Side-chain swaps in a minibinder against a DUF2507 domain-containing protein

The binder covered a largely helical surface of its target, a DUF2507 domain-containing protein, where several leucines and a phenylalanine lay between acidic and basic side chains. The 63-residue minibinder met this surface with its first and third helices. All structures and changes in binding described here were predicted by computation, and none was observed experimentally.

Target sequence: MSNNNTVFPISQLTDLQSSGAGYDILRYLGLPELLGAESNTLLYFLGRNLARKFEFDSLEDIAHLFEQLGWGYLEIIKEKKETITFQLMSDALVQRLKAPIDTEFRLEAGFLAEAFQRIDNSDCECTEEINRKLFLVQFTIHRV

Starting binder sequence: SSDRELLGAMERAFARFKSMGVDPTYIDAKLAEVQSIVANGEPEAEEKMADILFEVFAYIASQ

This is the structural model for those sequences.
């Protein structure tokens, strides 16, 4: 049943590679220009829906997929009863935050919220905070 | 509700797509689908609406 709903098996993503600034241009300039003022709201929900097209068995699967999607290295840094905090870091993320582009992480936040919700079996939302001094992003999952 | 928030954002974005030259007949039909999902209280409304948004992206990319 679940296999028939999977659009992108994680193993098939290993062969999808790109180089250069193409992703960054499309993601941080093209897509916001298309979506307009609603970009941050829509990107969150698009991220949730994108996550629904994958199967996740563990946090390791989620972290691996973040690497395969070029989003960076994701790790847990704090766990509490009602929240879990992840940290996202990479050389690419550092360069994006230094570049003259309007960087956001709404897509990743929505994706993580949905992916974690599927593993945890509880309603989850995600907020993010960009640390521009340390060049990293912290995502906080809130069980609702 | 998150369904109402997503609907509102999609309504405004679809209006933008039309102003950018995307076929208004196509966009209006997709907007009607989205509005119906919320009006009818369909289960999994958020997922269904986001699927329609992905469909619209694919349409735009194919033009």
């Amino acid at each position: 049943m679940s296999n028939n709903n999977t659009v992108f098996p994680i193993s098939q993503l290993t062969d999808l590679q790109s180089s250069g600034a193409g992703y960054d241009i499309l993601r941080y300039l093209g897509l916001p220009e298309l979506l307009g003022a609603e970009s941050n709201t829509l990107l969150y929900f698009l991220g949730r829906n994108l996550a629904r097209k994958f199967e996740f068995d563990s946090l390791e699967d989620i972290a691996h997929l973040f690497e395969q999607l070029g989003w960076g290295y994701l790790e847990i840094i704090k766990e509490k009863k009602e929240t879990i905090t992840f940290q996202l870091m990479s050389d690419a993320l550092v360069q994006r935050l230094k570049a003259p582009i309007d960087t956001e992480f709404r897509l990743e936040a929505g994706f993580l919220a949905e992916a974690f919700q599927r593993i945890d079996n509880s309603d989850c939302e995600c907020t993010e905070e960009i640390n521009r001094k340390l060049f990293l992003v912290q995502f906080t999952i809130h069980r609702v | 509700s998150s369904d109402r928030e997503l609907l509102g954002a999609m309504e405004r974005a679809f209006a933008r797509f039309k102003s950018m030259g995307v076929d208004p007949t196509y966009i209006d039909a997709k907007l009607a689908e989205v509005q119906s999902i919320v009006a009818n209280g369909e289960p999994e409304a958020e997922e269904k609406m986001a699927d329609i948004l992905f469909e619209v992206f694919a349409y735009i990319a194919s033009q």

Each candidate carried one swap in the binder and was compared with the reference, meaning the best design up to that point. The starting design was the first reference, and a swap was carried forward only where stated.

(1) E46D shortened a helix 3 glutamate that lay against target F45 and formed salt bridges with target R48 and R52. The candidate ranked worse. Its position on the target could not be modelled with confidence, so poorer reach to the two arginines remained only a possible explanation.

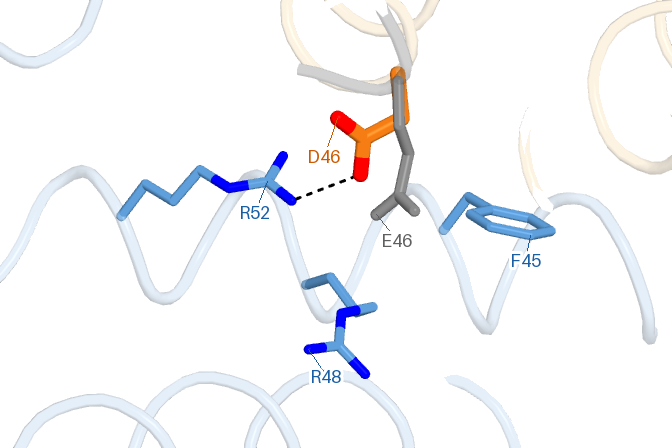
Binder swap E46D, with the old side chain in gray, the new one in orange and target F45, R48 and R52 in blue. Each close-up shows one of several predicted models, with close polar atoms joined by dashes; the text counts only contacts that most of the models share.

(2) R16E reversed the charge of a helix 1 arginine that hydrogen-bonded to the backbone of target E33 and L34 and touched target G36. Computed binding went down. No reliable pose emerged, but glutamate cannot donate hydrogen bonds to backbone carbonyls, which may have been the cost.

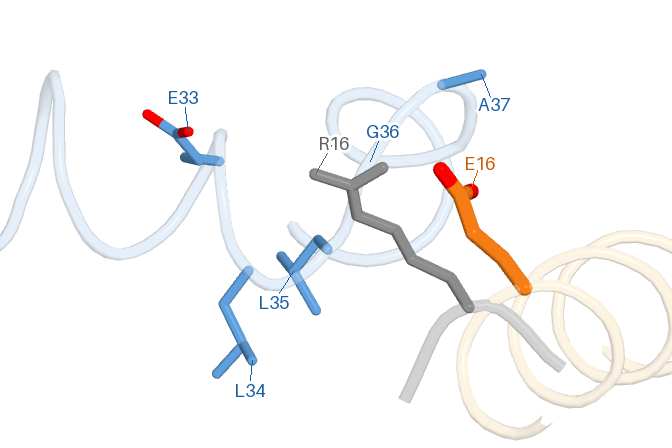
Binder swap R16E beside the target stretch from E33 to A37.

(3) M10V placed a short, branched side chain in helix 1, where methionine had only grazed target L42. The swap was expected to reduce affinity. The modelled complex was uncertain, and the marginal original contact did not explain the result.

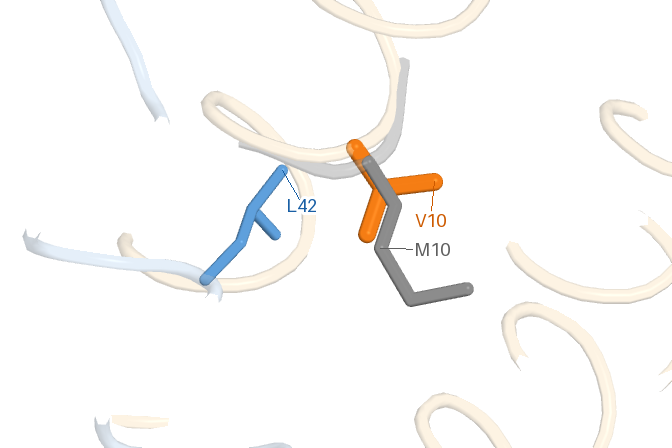
Binder swap M10V with target L42.

(4) F57L replaced a helix 3 phenylalanine that rested on target L34, L35 and L46. Computed binding went up sharply, and the candidate became the reference. Leucine touched the same three residues, suggesting that it fitted this aliphatic patch better than the larger, rigid ring. The gain came even though binder E46 lost its salt bridge to target R48 and binder F54 lost contact with target L46 and N49.

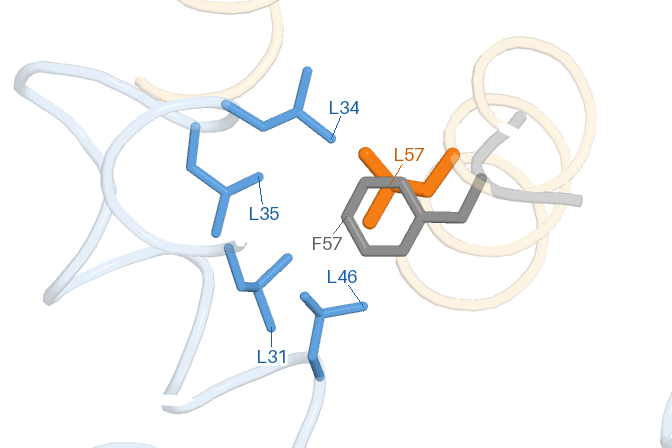
Binder swap F57L among target L31, L34, L35 and L46.

(5) R16T removed the arginine that, in this reference, paired with target E33 as well as bonding to the target backbone and touching G36. This candidate ranked far worse. Threonine made no consistent contact with the target, probably because it was too short to span the gap. The return of the bridge from binder E46 to target R48 did not compensate.

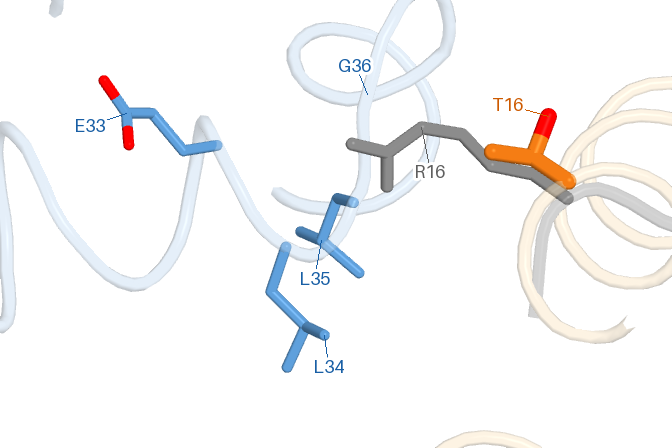
Binder swap R16T with target E33, L34, L35 and G36.

(6) I60L altered a helix 3 residue that only brushed target L34. Computed binding was essentially unchanged, and the reference stood. Leucine made fuller contact with target L34 while binder L57 lost its own, so one contact may simply have replaced another. Added contacts from binder E46 to target R48 and from binder F54 to target K53 brought no evident benefit.

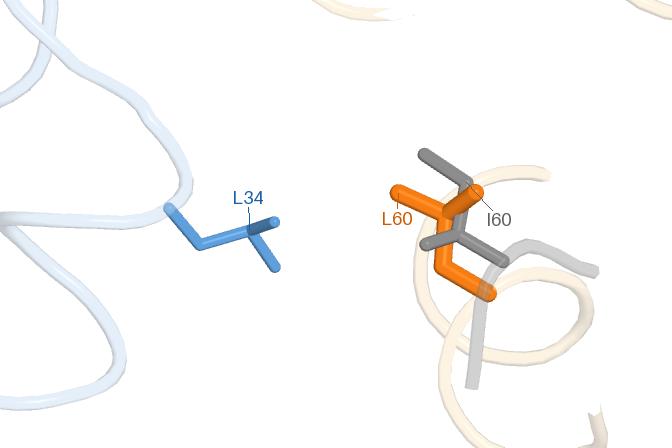
Binder swap I60L next to target L34.

(7) L53V trimmed a helix 3 leucine seated against target L42 and L46. It was expected to reduce affinity greatly. Valine reached only L46 of that pair, and binder L57 lost its contact with the same target residue. The shorter side chain likely left the hydrophobic center underfilled, despite contacts regained by binder E46 and F54.

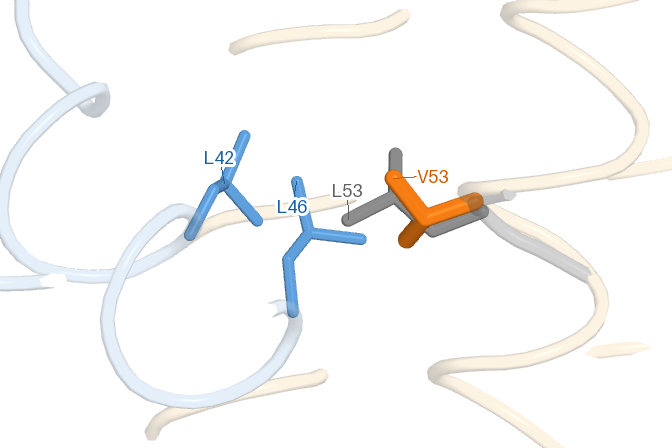
Binder swap L53V with target L42 and L46.

(8) A9D introduced an acid in helix 1, where alanine sat against target E38, T41 and L42. Computed binding went down steeply. Aspartate kept those neighbors but brought its negative charge close to target E38, while binder S2, E5 and E46 each lost an interaction. Extra bulk in a tight space was a likely cause, possibly compounded by repulsion.

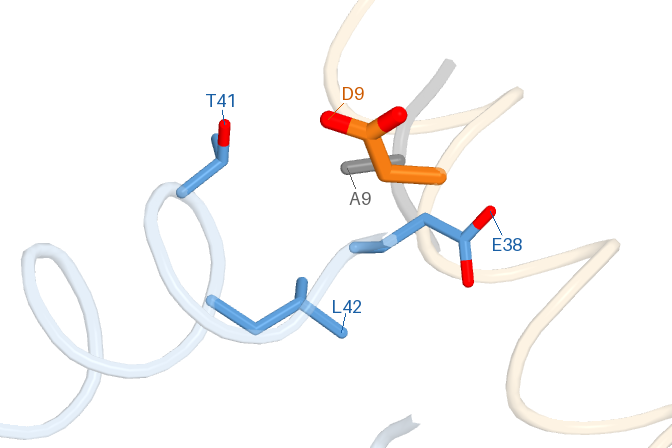
Binder swap A9D with target E38, T41 and L42.

(9) S2R put a long, basic side chain at the start of helix 1, where serine touched target F45. The candidate ranked better and became the reference, now carrying S2R and F57L. Arginine kept the F45 contact and formed a salt bridge with target E125, which apparently outweighed its closeness to the like-charged target R48. Binder E5 also gained contact with target F45, and binder E46 again paired with target R48.

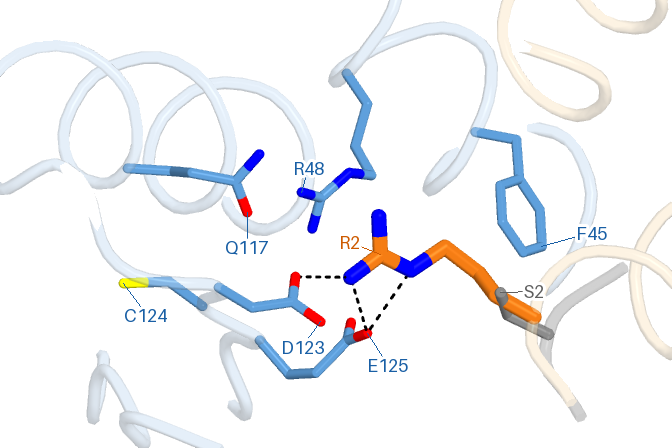
Binder swap S2R with target F45, R48, Q117 and D123 to E125.

(10) D51N neutralized a helix 3 aspartate that hydrogen-bonded to target N49 and paired with target K53. No clear change in affinity was expected. Asparagine preserved the hydrogen bond without the salt bridge, and binder F17 lost contact with target L34. The charge at binder position 51 therefore seemed to contribute little.

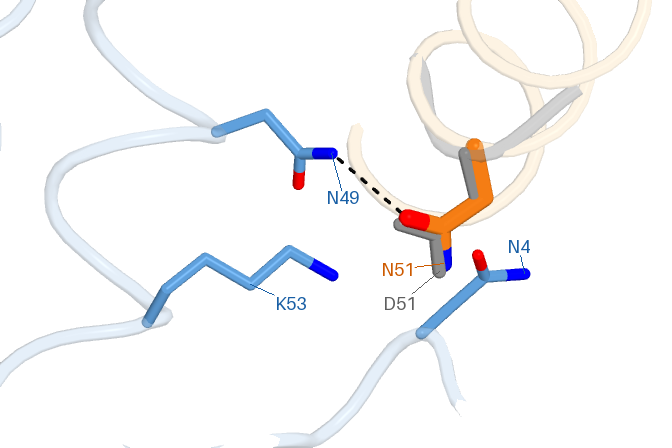
Binder swap D51N with target N4, N49 and K53.

(11) A9I placed a branched hydrophobic residue at the alanine facing target E38, T41 and L42. The result ranked far worse. Isoleucine touched the same residues, but binder E5 came away from target T41 and F45, and binder E46 lost its bridge to target R48. Because an uncharged residue also fared badly here, crowding was the simplest interpretation.

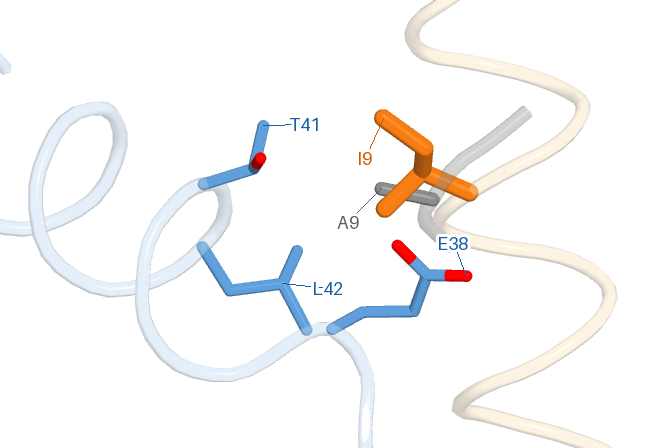
Binder swap A9I against target E38, T41 and L42.

(12) E46D was tried again in the current reference, where the glutamate touched target F45, bridged target R48 and R52, and lay near the like-charged target E114. Computed binding went down. Aspartate retained only the R52 bridge, consistent with a side chain too short to serve both arginines. Contacts from binder E5 to target F45 and from binder D51 to target K53 also disappeared.

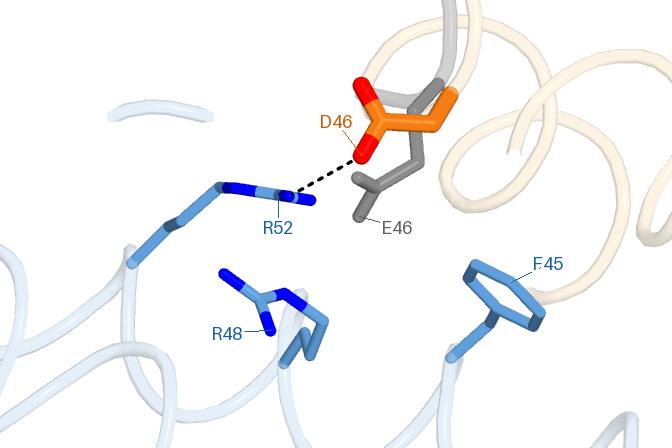
Binder swap E46D facing target F45, R48 and R52.

(13) E5R reversed the charge of a helix 1 residue lying along target T41 and F45. The candidate ranked about level with the reference and was not kept. Arginine held on to F45, gave up T41 and paired with target E125. Binder R2 already engaged that glutamate, so a second partner may have had little to add.

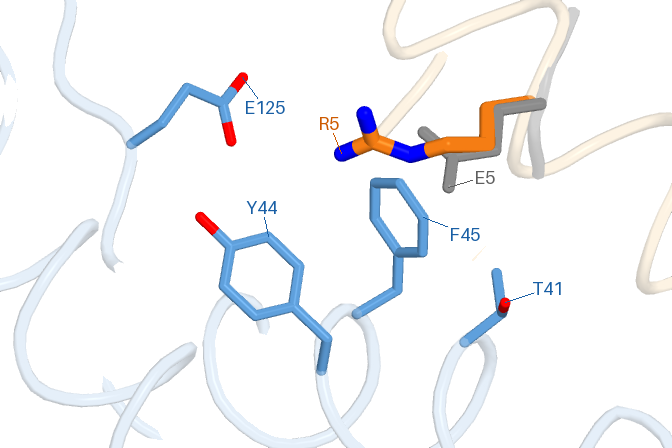
Binder swap E5R with target T41, Y44, F45 and E125.

(14) E46Q kept the length but removed the charge of the glutamate that touched target F45 and paired with target R48 and R52. This swap was expected to reduce affinity by a wide margin. Glutamine still lay against F45 but formed neither salt bridge, and binder E5 and D51 lost the same contacts as in candidate 12. Set beside the milder loss with aspartate, this suggested that charge mattered more here than length.

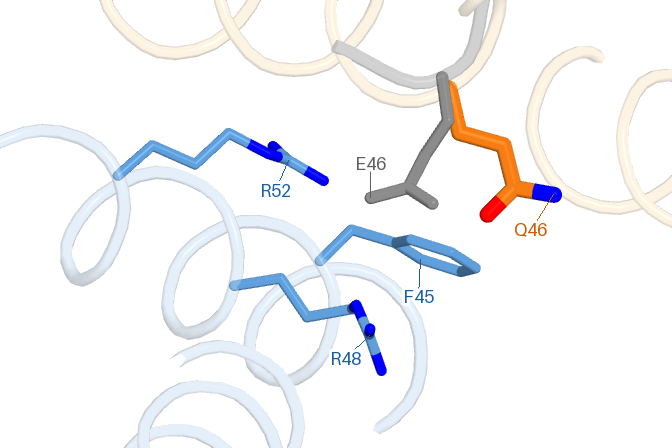
Binder swap E46Q with target F45, R48 and R52.

(15) F54E put an acid in place of a helix 3 phenylalanine that contacted target L46, N49 and L50. It was expected to enhance affinity and joined S2R and F57L in the reference. Glutamate hydrogen-bonded to target N49 and took over the salt bridge to target K53 from binder D51. This polar border of the hydrophobic patch appeared to suit a charged partner better than an aromatic ring.

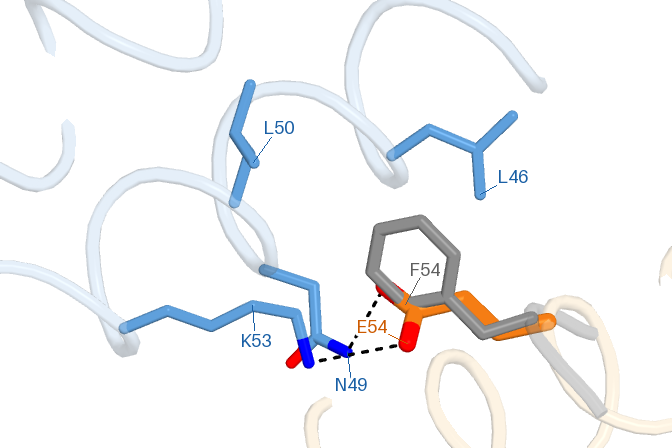
Binder swap F54E with target L46, N49, L50 and K53.

(16) R12K exchanged one basic residue for another in helix 1, where arginine lay against target E38 and formed a salt bridge with it. Computed binding held steady, and arginine was retained. Lysine reproduced both interactions, suggesting that either positive side chain could serve. Elsewhere, binder R16 gained a bridge to target E33 and binder R2 lost contact with target R48.

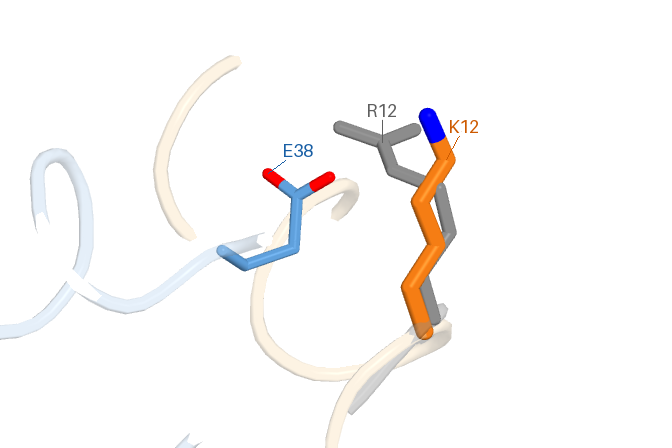
Binder swap R12K beside target E38.

(17) L6V shortened a helix 1 leucine that leaned on target F45. The candidate ranked worse. Valine still touched the ring, as did binder M49 and A50, but binder R2 lost both its F45 contact and a hydrogen bond to the backbone of target C124. Binder E5 also left target T41, so the smaller residue may have changed how the start of helix 1 was seated.

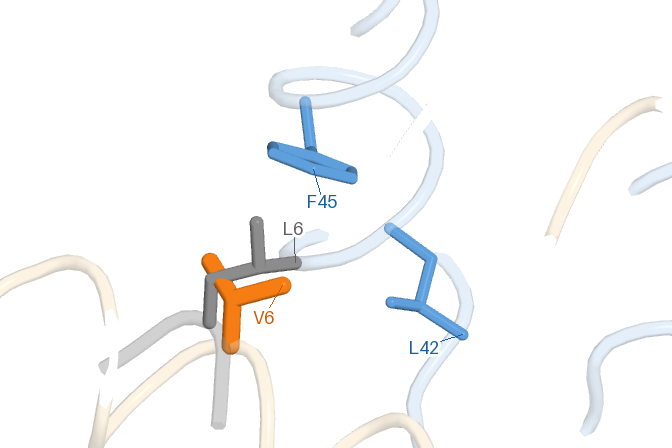
Binder swap L6V with target L42 and F45.

(18) A9K brought a positive charge to the alanine site bounded by target E38, T41 and L42. Computed binding went far down. Lysine formed a salt bridge with target E38 but no longer touched L42, and binder R2 and E5 both lost contacts. Acidic, hydrophobic and basic replacements had now all been costly, which pointed to size as the main constraint.

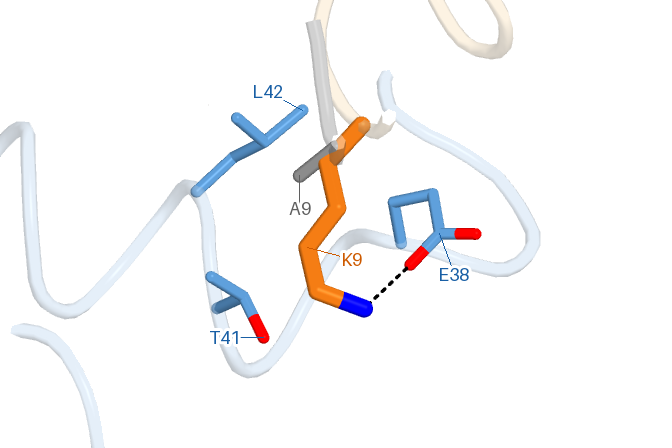
Binder swap A9K among target E38, T41 and L42.

(19) E5D shortened the helix 1 glutamate that touched target T41 and F45. It ranked about the same as the reference, which stayed in place. Aspartate kept only the F45 contact. Together with E5R, this implied that neither the charge at this position nor its contact with target T41 was critical.

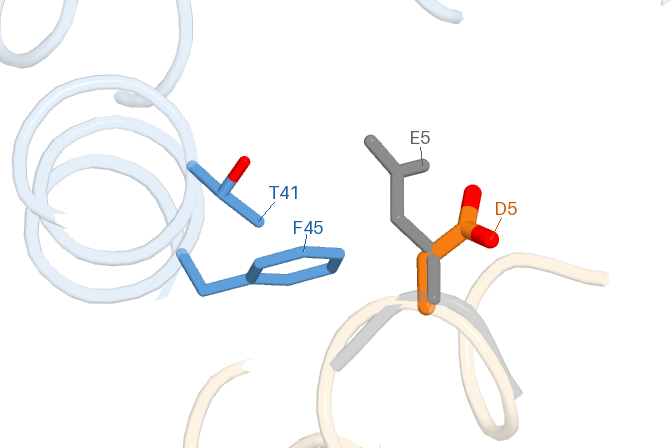
Binder swap E5D with target T41 and F45.

The best design overall was candidate 15, which combined S2R, F54E and F57L. It ranked far better than the starting design, and its interface was predicted with confidence.

Final binder sequence: SRDRELLGAMERAFARFKSMGVDPTYIDAKLAEVQSIVANGEPEAEEKMADILEEVLAYIASQ

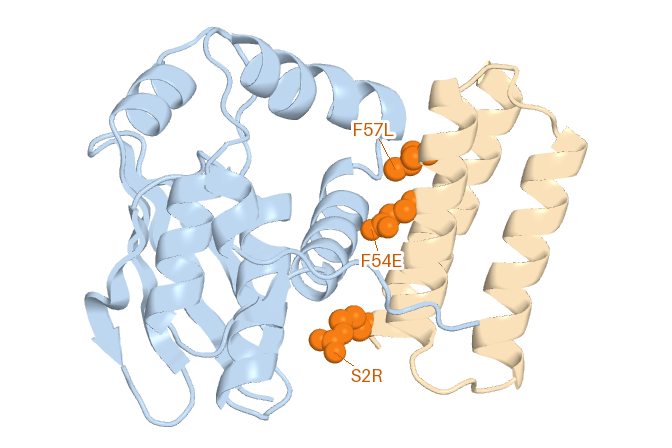
The final complex, with the target in pale blue, the binder in pale orange and the side chains from S2R, F54E and F57L as orange spheres.

Taken together, the predictions favored a closely fitted aliphatic center. Binder L53 and L57 covered the target leucines L34, L35, L42 and L46, binder L6 met target F45, and a small alanine at binder position 9 sat close to target E38, T41 and L42. They disfavored valine at binder positions 6, 10 and 53, phenylalanine relative to leucine at 57, and every larger residue tried at 9, even one that added a salt bridge.

Around that center, the predictions favored long, charged binder side chains: R2 for target E125, R16 for the backbone of target E33 and L34, E46 for target R48 and R52, and E54 for target N49 and K53. Binder positions 5, 12, 51 and 60 tolerated the swaps tried without gaining from them. The changes to avoid at this rim, by the same predictions, were replacing binder R16 with a shorter neutral or acidic residue and shortening or, above all, neutralizing binder E46.